# Nanobody design against a bacterial peroxiredoxin family protein

Target, a bacterial peroxiredoxin family protein: MSDRVSTPDNRVVVFLHSGEYDRVHQGLSIAAAATAAGRRVEVYLFWWALERFLLDRLDEPDFAGREDVADRFEARGMPTVRALLEHVRDSGLGTVAGCTGSLGALGSESKAGDSGIDVWLGWSAILQRTAGVADRFYL

Starting nanobody, numbered sequentially along the chain: DVQLQESGGGLVQAGGSLRLSCAASGSALDFDVLGWWRQAPGKEREFVARINRNGYTTLADSVKGRFTISIDSAENTLALQMNRLKPEDTAVYYCFAIDDGMYWGQGTQVTVSS

Modelled complex:
């Protein structure tokens, strides 16, 4: 625990596994709200959430056969996943990490450098970085 | 144990340019994200710019087109080139770095006169 003296104790950690737009949107909504409150946020991308980022599918609100929801989302001008991510980055408090195990499983190493992901980590490093964080969200 | 030190601040007339630099004592600039915040008197701290390990940059809307963030590999420093400065850019500018911790410097004053 002594190794975290330089890290703000009130940070928020969001683990995104699901590639579904509503889940990624919810995770980034939490992240954006945390940064707006002045809190450091770490977003960790795994599997299908990671794949959505690597394929740059951040403006495709594909609500699983709910075209009525997708239409209302657009009509009301709700922020997209991309807009939320932009807010997180513009705060200066947010980082986005990708899981190396997920990257390897997806076979997507060639896309890693162009994705805007800040750091690539295995679970051992992720566990070490997130030890003791109270506000942790899994989506 | 990491200490960040800013340099390059000063007084400049509106329309002028300044280049800020940031160095880490005792280590290379080997961080996930490097960037700049600023704080004007009586205002909350404001994000200016960041750059990640792959060179992906993000700038605040208020400085896009005027400021450029970069890493000088030869000097191992983070730089902020500030062009077409406005009185509204007057602030203390802070370098920050993020890896498994978050670090910031003590700041350098930039004053832009009318």
């Amino acid at each position: 625990m002594s190794d975290r003296v330089s890290t703000p104790d009130n940070r928020v950690v969001v683990f995104l596994h699901s590639g579904e737009y509503d889940r990624v949107h919810q995770g980034l909504s939490i992240a954006a709200a945390a940064t707006a409150a002045g809190r450091r946020v770490e977003v960790y991308l795994f599997w299908w959430a990671l794949e959505r980022f690597l394929l740059d599918r951040l403006d495709e609100p594909d609500f699983a056969g709910r075209e009525d929801v997708a239409d209302r989302f657009e009509a009301r001008g709700m922020p997209t996943v991309r807009a939320l991510l932009e807010h997180v980055r513009d705060s200066g408090l947010g980082t986005v990490a990708g899981c190396t195990g997920s990257l390897g499983a997806l076979g997507s190493e060639s896309k890693a450098g162009d994705s805007g992901i800040d750091v690539w980590l295995g679970w051992s490093a992720i566990l070490q970085r997130t030890a003791g964080v109270a506000d942790r969200f899994y989506l | 144990d990491v200490q960040l030190q800013e340099s390059g601040g000063g007084l400049v007339q509106a329309g002028g340019s300044l280049r800020l630099s940031c160095a880490a004592s005792g280590s290379a600039l080997d961080f996930d994200v490097l960037g700049w915040w600023r704080q004007a008197p009586g205002k909350e701290r404001e994000f200016v710019a960041r750059i990640n390990r792959n060179g992906y940059t993000t700038l605040a809307d208020s400085v896009k087109g005027r400021f450029t963030i970069s890493i000088d590999s030869a000097e191992n420093t983070l730089a902020l080139q500030m062009n077409r400065l406005k009185p509204e850019d007057t602030a203390v500018y802070y370098c920050f770095a993020i890896d498994d911790g978050m670090y910031w410097g003590q700041g350098t004053q930039v004053t832009v006169s009318s």

All structures and shifts in binding described here are computed predictions, unconfirmed by measurement.

## Trial 1: D to I at position 32, R to G at 53, N to F at 54

With these three changes, the nanobody's engagement with the target likely fades. In CDR1, I32 still rests on target V119 and adds D118, but forfeits the salt bridge that D32 makes to target R129. In CDR2, G53 gives up a faint touch on target D118, while F54 settles against target D118 and W120. Binder D100 also leaves R129. The new packing may not repay the losses at that arginine, though no change is tested alone. The starting design remains the running best.

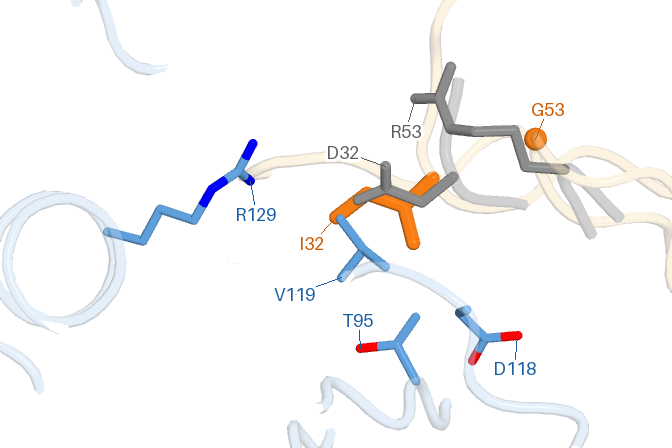
D to I at position 32 and R to G at 53, with old side chains gray, new ones orange, and target T95, D118, V119 and R129 blue. Dashes in these pictures mark polar contacts in a single prediction; a bond that most other predictions lack is treated as absent in the text.

## Trial 2: Y to F at position 56, M to E at 102, Y to L at 103

This variant looks, in prediction, like a better binder than the running best. In CDR2, F56 keeps the tyrosine's packing on target R89 and G116 without its hydrogen bond to R89. In CDR3, M102 lies against target R40 and L93, whereas E102 lets go of L93 and forms a salt bridge with R40. L103 contacts target R4 where the tyrosine meets S6.

The new charge pair is a plausible source of the gain, as is relief of a like-charge approach between binder R50 and target R89. The credit cannot be divided, and all three changes carry forward.

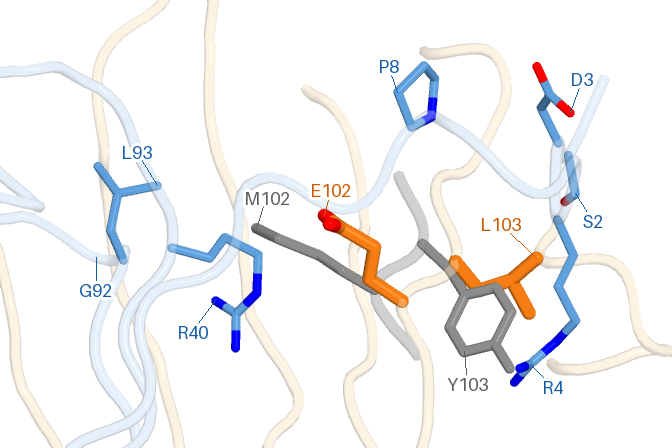
M to E at position 102 and Y to L at 103, with target R4, R40 and L93.

## Trial 3: V to A at position 33

What this change is predicted to do to binding is weaken it sharply, leaving no reliable pose. V33 in CDR1 sits against target D118. Alanine lacks its branching methyl groups and probably leaves a gap in a close fit. Valine stays.

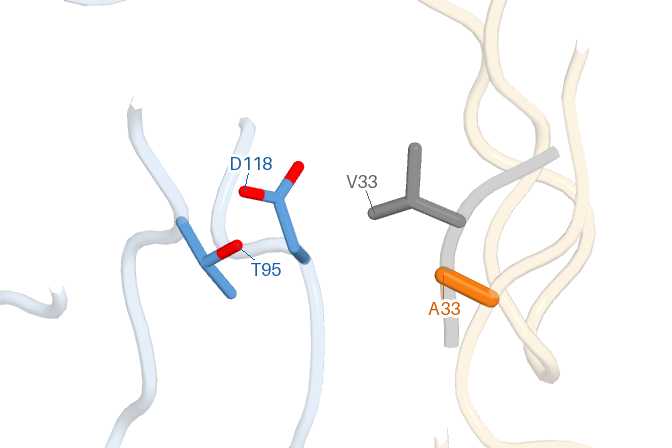
V to A at position 33, with target T95 and D118.

## Trial 4: F to I at position 56

The effect of isoleucine here is a probable impairment of binding. The binder's F56 touches target R89 and G116, but I56 reaches only G116. The pose shifts, and binder Q3 and L103 lose their hold on target S2 and R4. A flat ring seems to suit the arginine better than a shorter, branched side chain does. Phenylalanine stays.

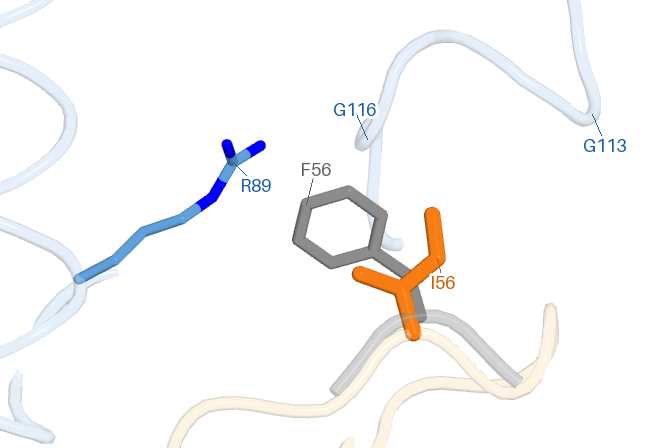
F to I at position 56, with target R89, G113 and G116.

## Trial 5: V to T at position 33

The threonine variant's engagement with the target likely fades steeply, and its placement becomes uncertain. Threonine has nearly valine's shape, with a hydroxyl replacing one methyl. Together with the alanine result, this suggests that the spot against target D118 needs both bulk and nonpolar character, despite the aspartate's charge. The change is dropped.

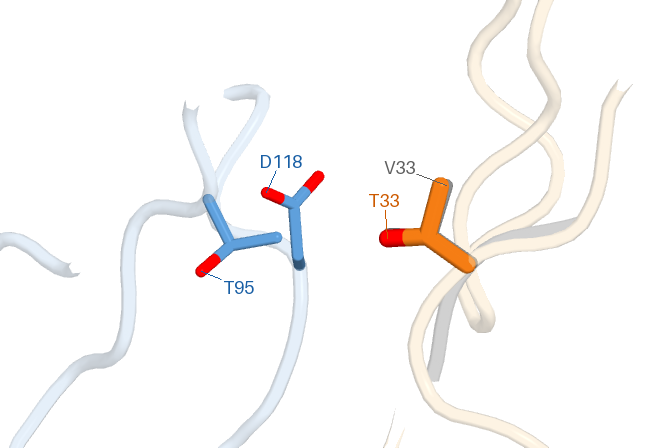
V to T at position 33, laid onto the earlier pose, with target T95 and D118.

## Trial 6: D to T at position 32, R to Y at 50, N to R at 52

This variant looks like a far worse binder than the running best, with no dependable pose predicted. The changes remove binder D32's salt bridge to target R129, binder R50's bonds to target D118 and the G94 backbone, and binder N52's hydrogen bonds to target D118 and the I117 backbone. Dismantling so much of a polar network probably explains the loss, but no single change can be blamed. None is kept.

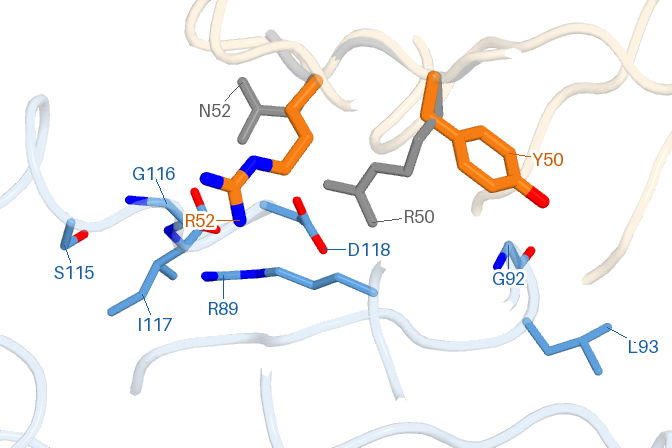
R to Y at position 50 and N to R at 52, laid onto the earlier pose, with target R89, I117 and D118.

## Trial 7: D to K at position 100

This charge reversal is expected to weaken binding greatly, and it yields no trustworthy pose. D100 in CDR3 rests against target R129. Lysine would bring a positive charge up to that arginine, so repulsion is a reasonable explanation. Aspartate stays.

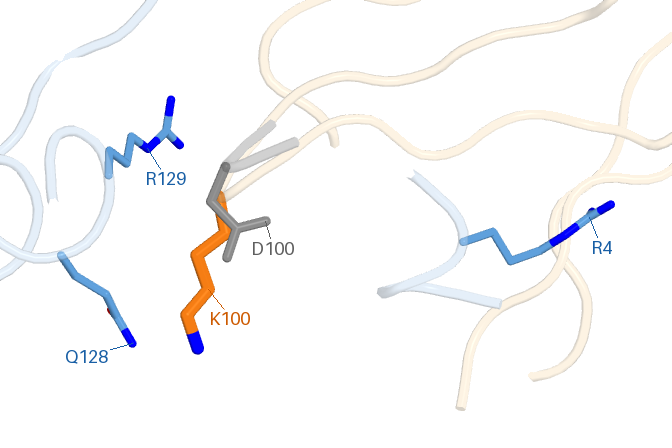
D to K at position 100, with target R4, Q128 and R129.

## Trial 8: F to D at position 31, I to Q at 98, L to D at 103

The probable effect of this trio is a severe impairment, with the binding position unresolved. In the running best, F31 in CDR1 grazes target R4, while CDR3 sets I98 against target T95 and L103 against R4. Acids near an arginine might seem attractive, but every change replaces a hydrophobic side chain with a polar one. That could cost packing or disturb the loops. All three are discarded.

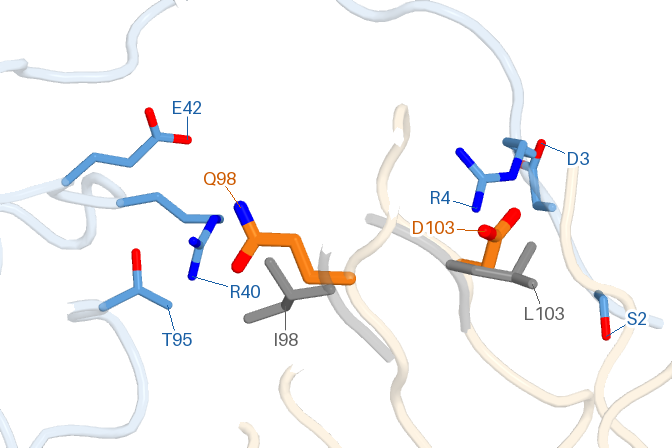
I to Q at position 98 and L to D at 103, laid onto the earlier pose, with target R4, R40 and T95.

## Trial 9: R to E at position 50

The glutamate variant's engagement with the target likely falls away, and no credible pose emerges. R50 in CDR2 forms a salt bridge with target D118 and donates a hydrogen bond to the target's G94 backbone. Glutamate can do neither and would probably repel D118. Arginine stays.

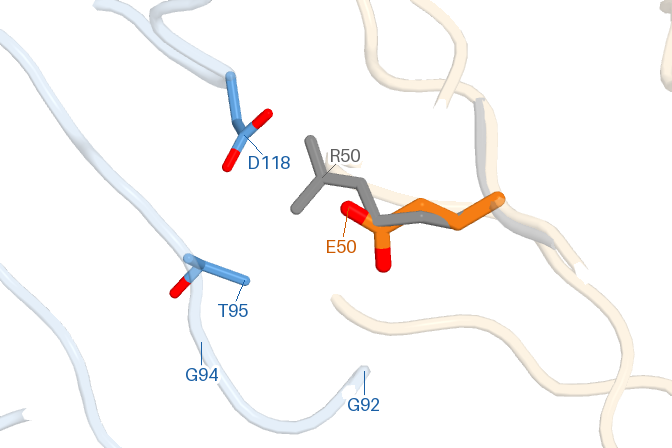
R to E at position 50, laid onto the earlier pose, with target G94 and D118.

## Trial 10: T to E at position 58

The modelled variant looks like a much worse binder than the running best and cannot be placed with confidence. T58 in CDR2 lies against target R89. Glutamate could in principle pair with that arginine, but it may be too long for the space or too near the acidic target D90. It is not kept.

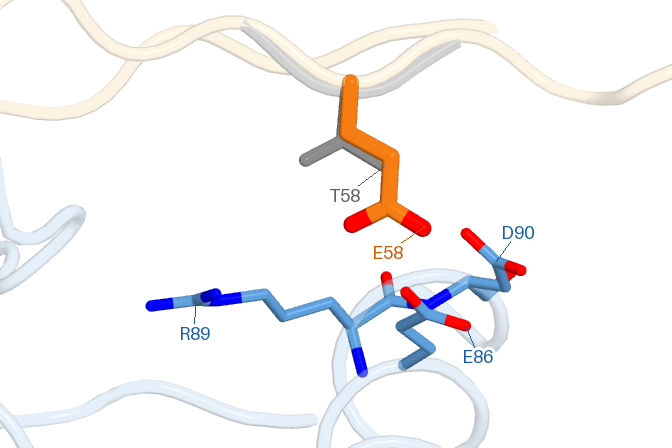
T to E at position 58, laid onto the earlier pose, with target E86, R89 and D90.

## Trial 11: L to V at position 34

What this change does to predicted binding is strengthen it. Neither leucine nor valine at this CDR1 position touches the target consistently, so the contacts do not explain the gain. An indirect effect on neighboring binder D32 and V33 is possible. V34 joins the running best.

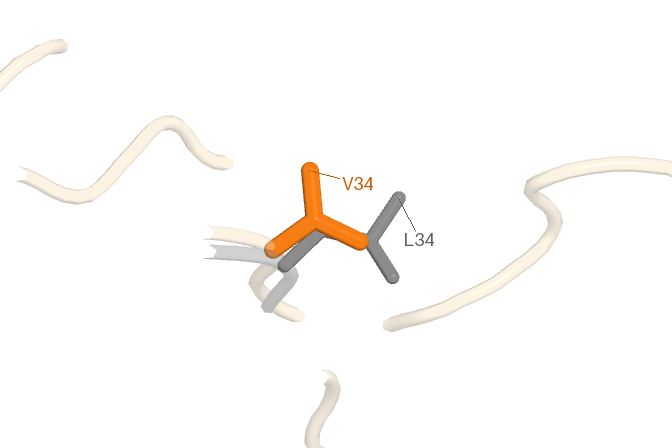
L to V at position 34, with no target residue close enough to be drawn.

## Trial 12: T to S at position 58

Serine here is a probable improvement in binding. The binder's T58 by now presses on target R89 and D90, while S58 touches only R89. Framework K64 of the binder gains a salt bridge with D90. Removing a methyl group may make room for that pairing, which fits the idea of a cramped site. S58 carries forward.

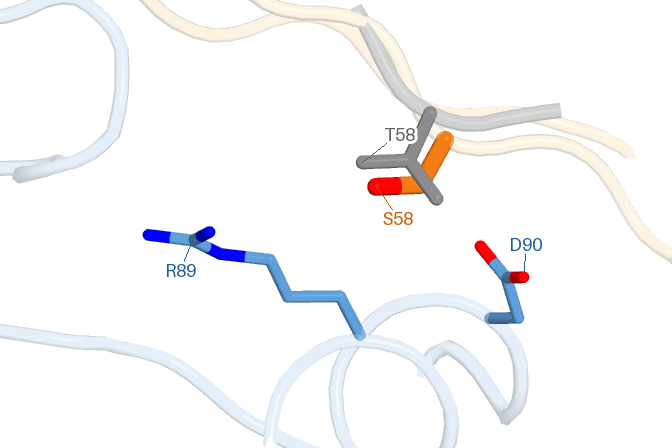
T to S at position 58, with target R89 and D90.

## Trial 13: S to R at position 58

The arginine variant's engagement with the target likely drops sharply, with no convincing pose. It puts a long, positive side chain where binder S58 meets target R89. Repulsion may contribute, but since glutamate also fares badly, size is the simpler shared explanation. Serine stays.

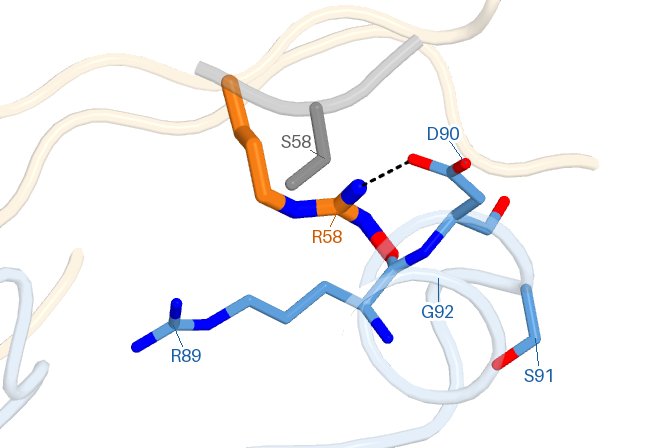
S to R at position 58, with target R89, D90, S91 and G92.

## Trial 14: F to Y at position 56, E to M at 102, L to Y at 103

Restoring these starting residues gives what is predicted to be a far worse binder than the running best. Y56 regains its hydrogen bond to target R89 but lacks phenylalanine's contact with target S115. M102 only brushes target R40 and G92, losing glutamate's salt bridge to R40 and its backbone hydrogen bond with target V5. Y103 scarcely reaches target R4, and binder S58 parts from R89.

The restored hydrogen bond apparently cannot offset the looser CDR3. This supports F56, E102 and L103 as a set, and they remain.

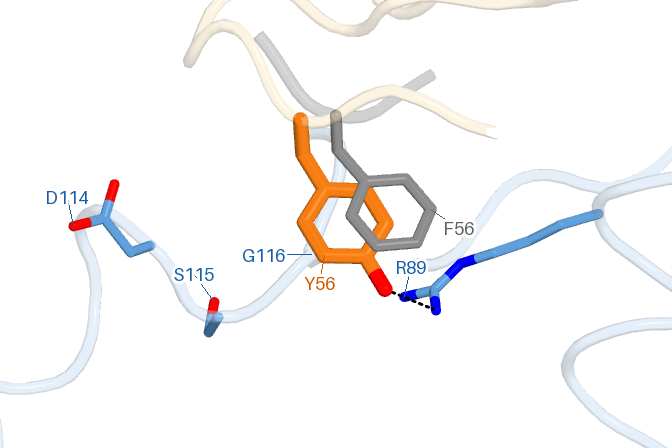
F to Y at position 56, with target R89, S115 and G116.

## Trial 15: A to I at position 28, R to K at 50, R to Q at 53

Together, these changes are predicted to strengthen binding. Binder R50 at this stage pairs with target D118 but also sits close to the like-charged target R89. K50 gives up the salt bridge, packs against R89 and hydrogen-bonds to the target's G94 backbone. Position 28 in CDR1 has no lasting target contact before or after, and Q53 in CDR2 loses a marginal one with D118. Elsewhere, binder N54 and E102 gain packing on target G113 and V5.

Lysine may fit beside R89 more comfortably while remaining a positive hydrogen-bond donor, although its contribution is not isolated. All three changes are kept.

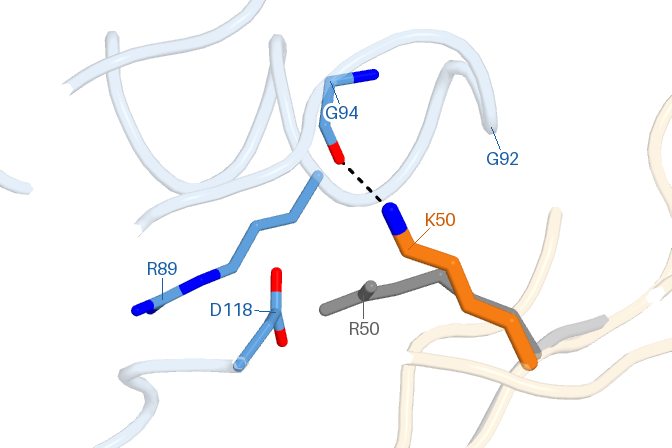
R to K at position 50, with target R89, G92, G94 and D118.

## The resulting design

The best design overall is predicted to bind far better than the start, with a confidently modelled interface. It differs from the start by I28, V34, K50, Q53, F56, S58, E102 and L103.

Its sequence: DVQLQESGGGLVQAGGSLRLSCAASGSILDFDVVGWWRQAPGKEREFVAKINQNGFTSLADSVKGRFTISIDSAENTLALQMNRLKPEDTAVYYCFAIDDGELWGQGTQVTVSS

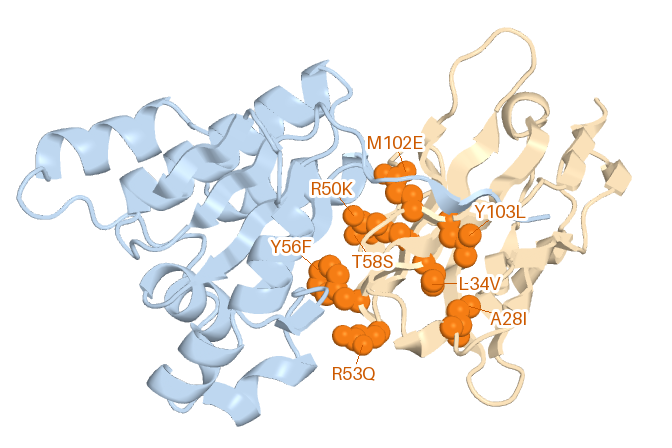
The whole final complex, with the target pale blue, the binder pale orange and side chains that differ from the start as orange spheres.

## What the predictions favor for this target

Around target D118 and G94, the predictions favor a nonpolar valine at binder position 33 and a positive hydrogen-bond donor at 50, with lysine in the best combination. Binder N52 bonds to D118 and the target's I117 backbone, though it is never varied alone.

Against target R89, they favor an aromatic ring at binder position 56 and a small residue at 58, preferably serine. Nearby, binder K64 pairs with target D90, and the unvaried framework W37 and F47 cover target G92.

The target's other interface arginines favor acidic partners: binder D32 and D100 at R129, and E102 at R40. Binder L103 packs on target R4 and S2. Valine is also preferred to leucine at binder position 34, for reasons the contacts do not reveal.

The predictions argue against shrinking position 33 or making it polar, reversing the charge at 50 or 100, using isoleucine at 56, placing long charged residues at 58, and making 31, 98 and 103 polar together.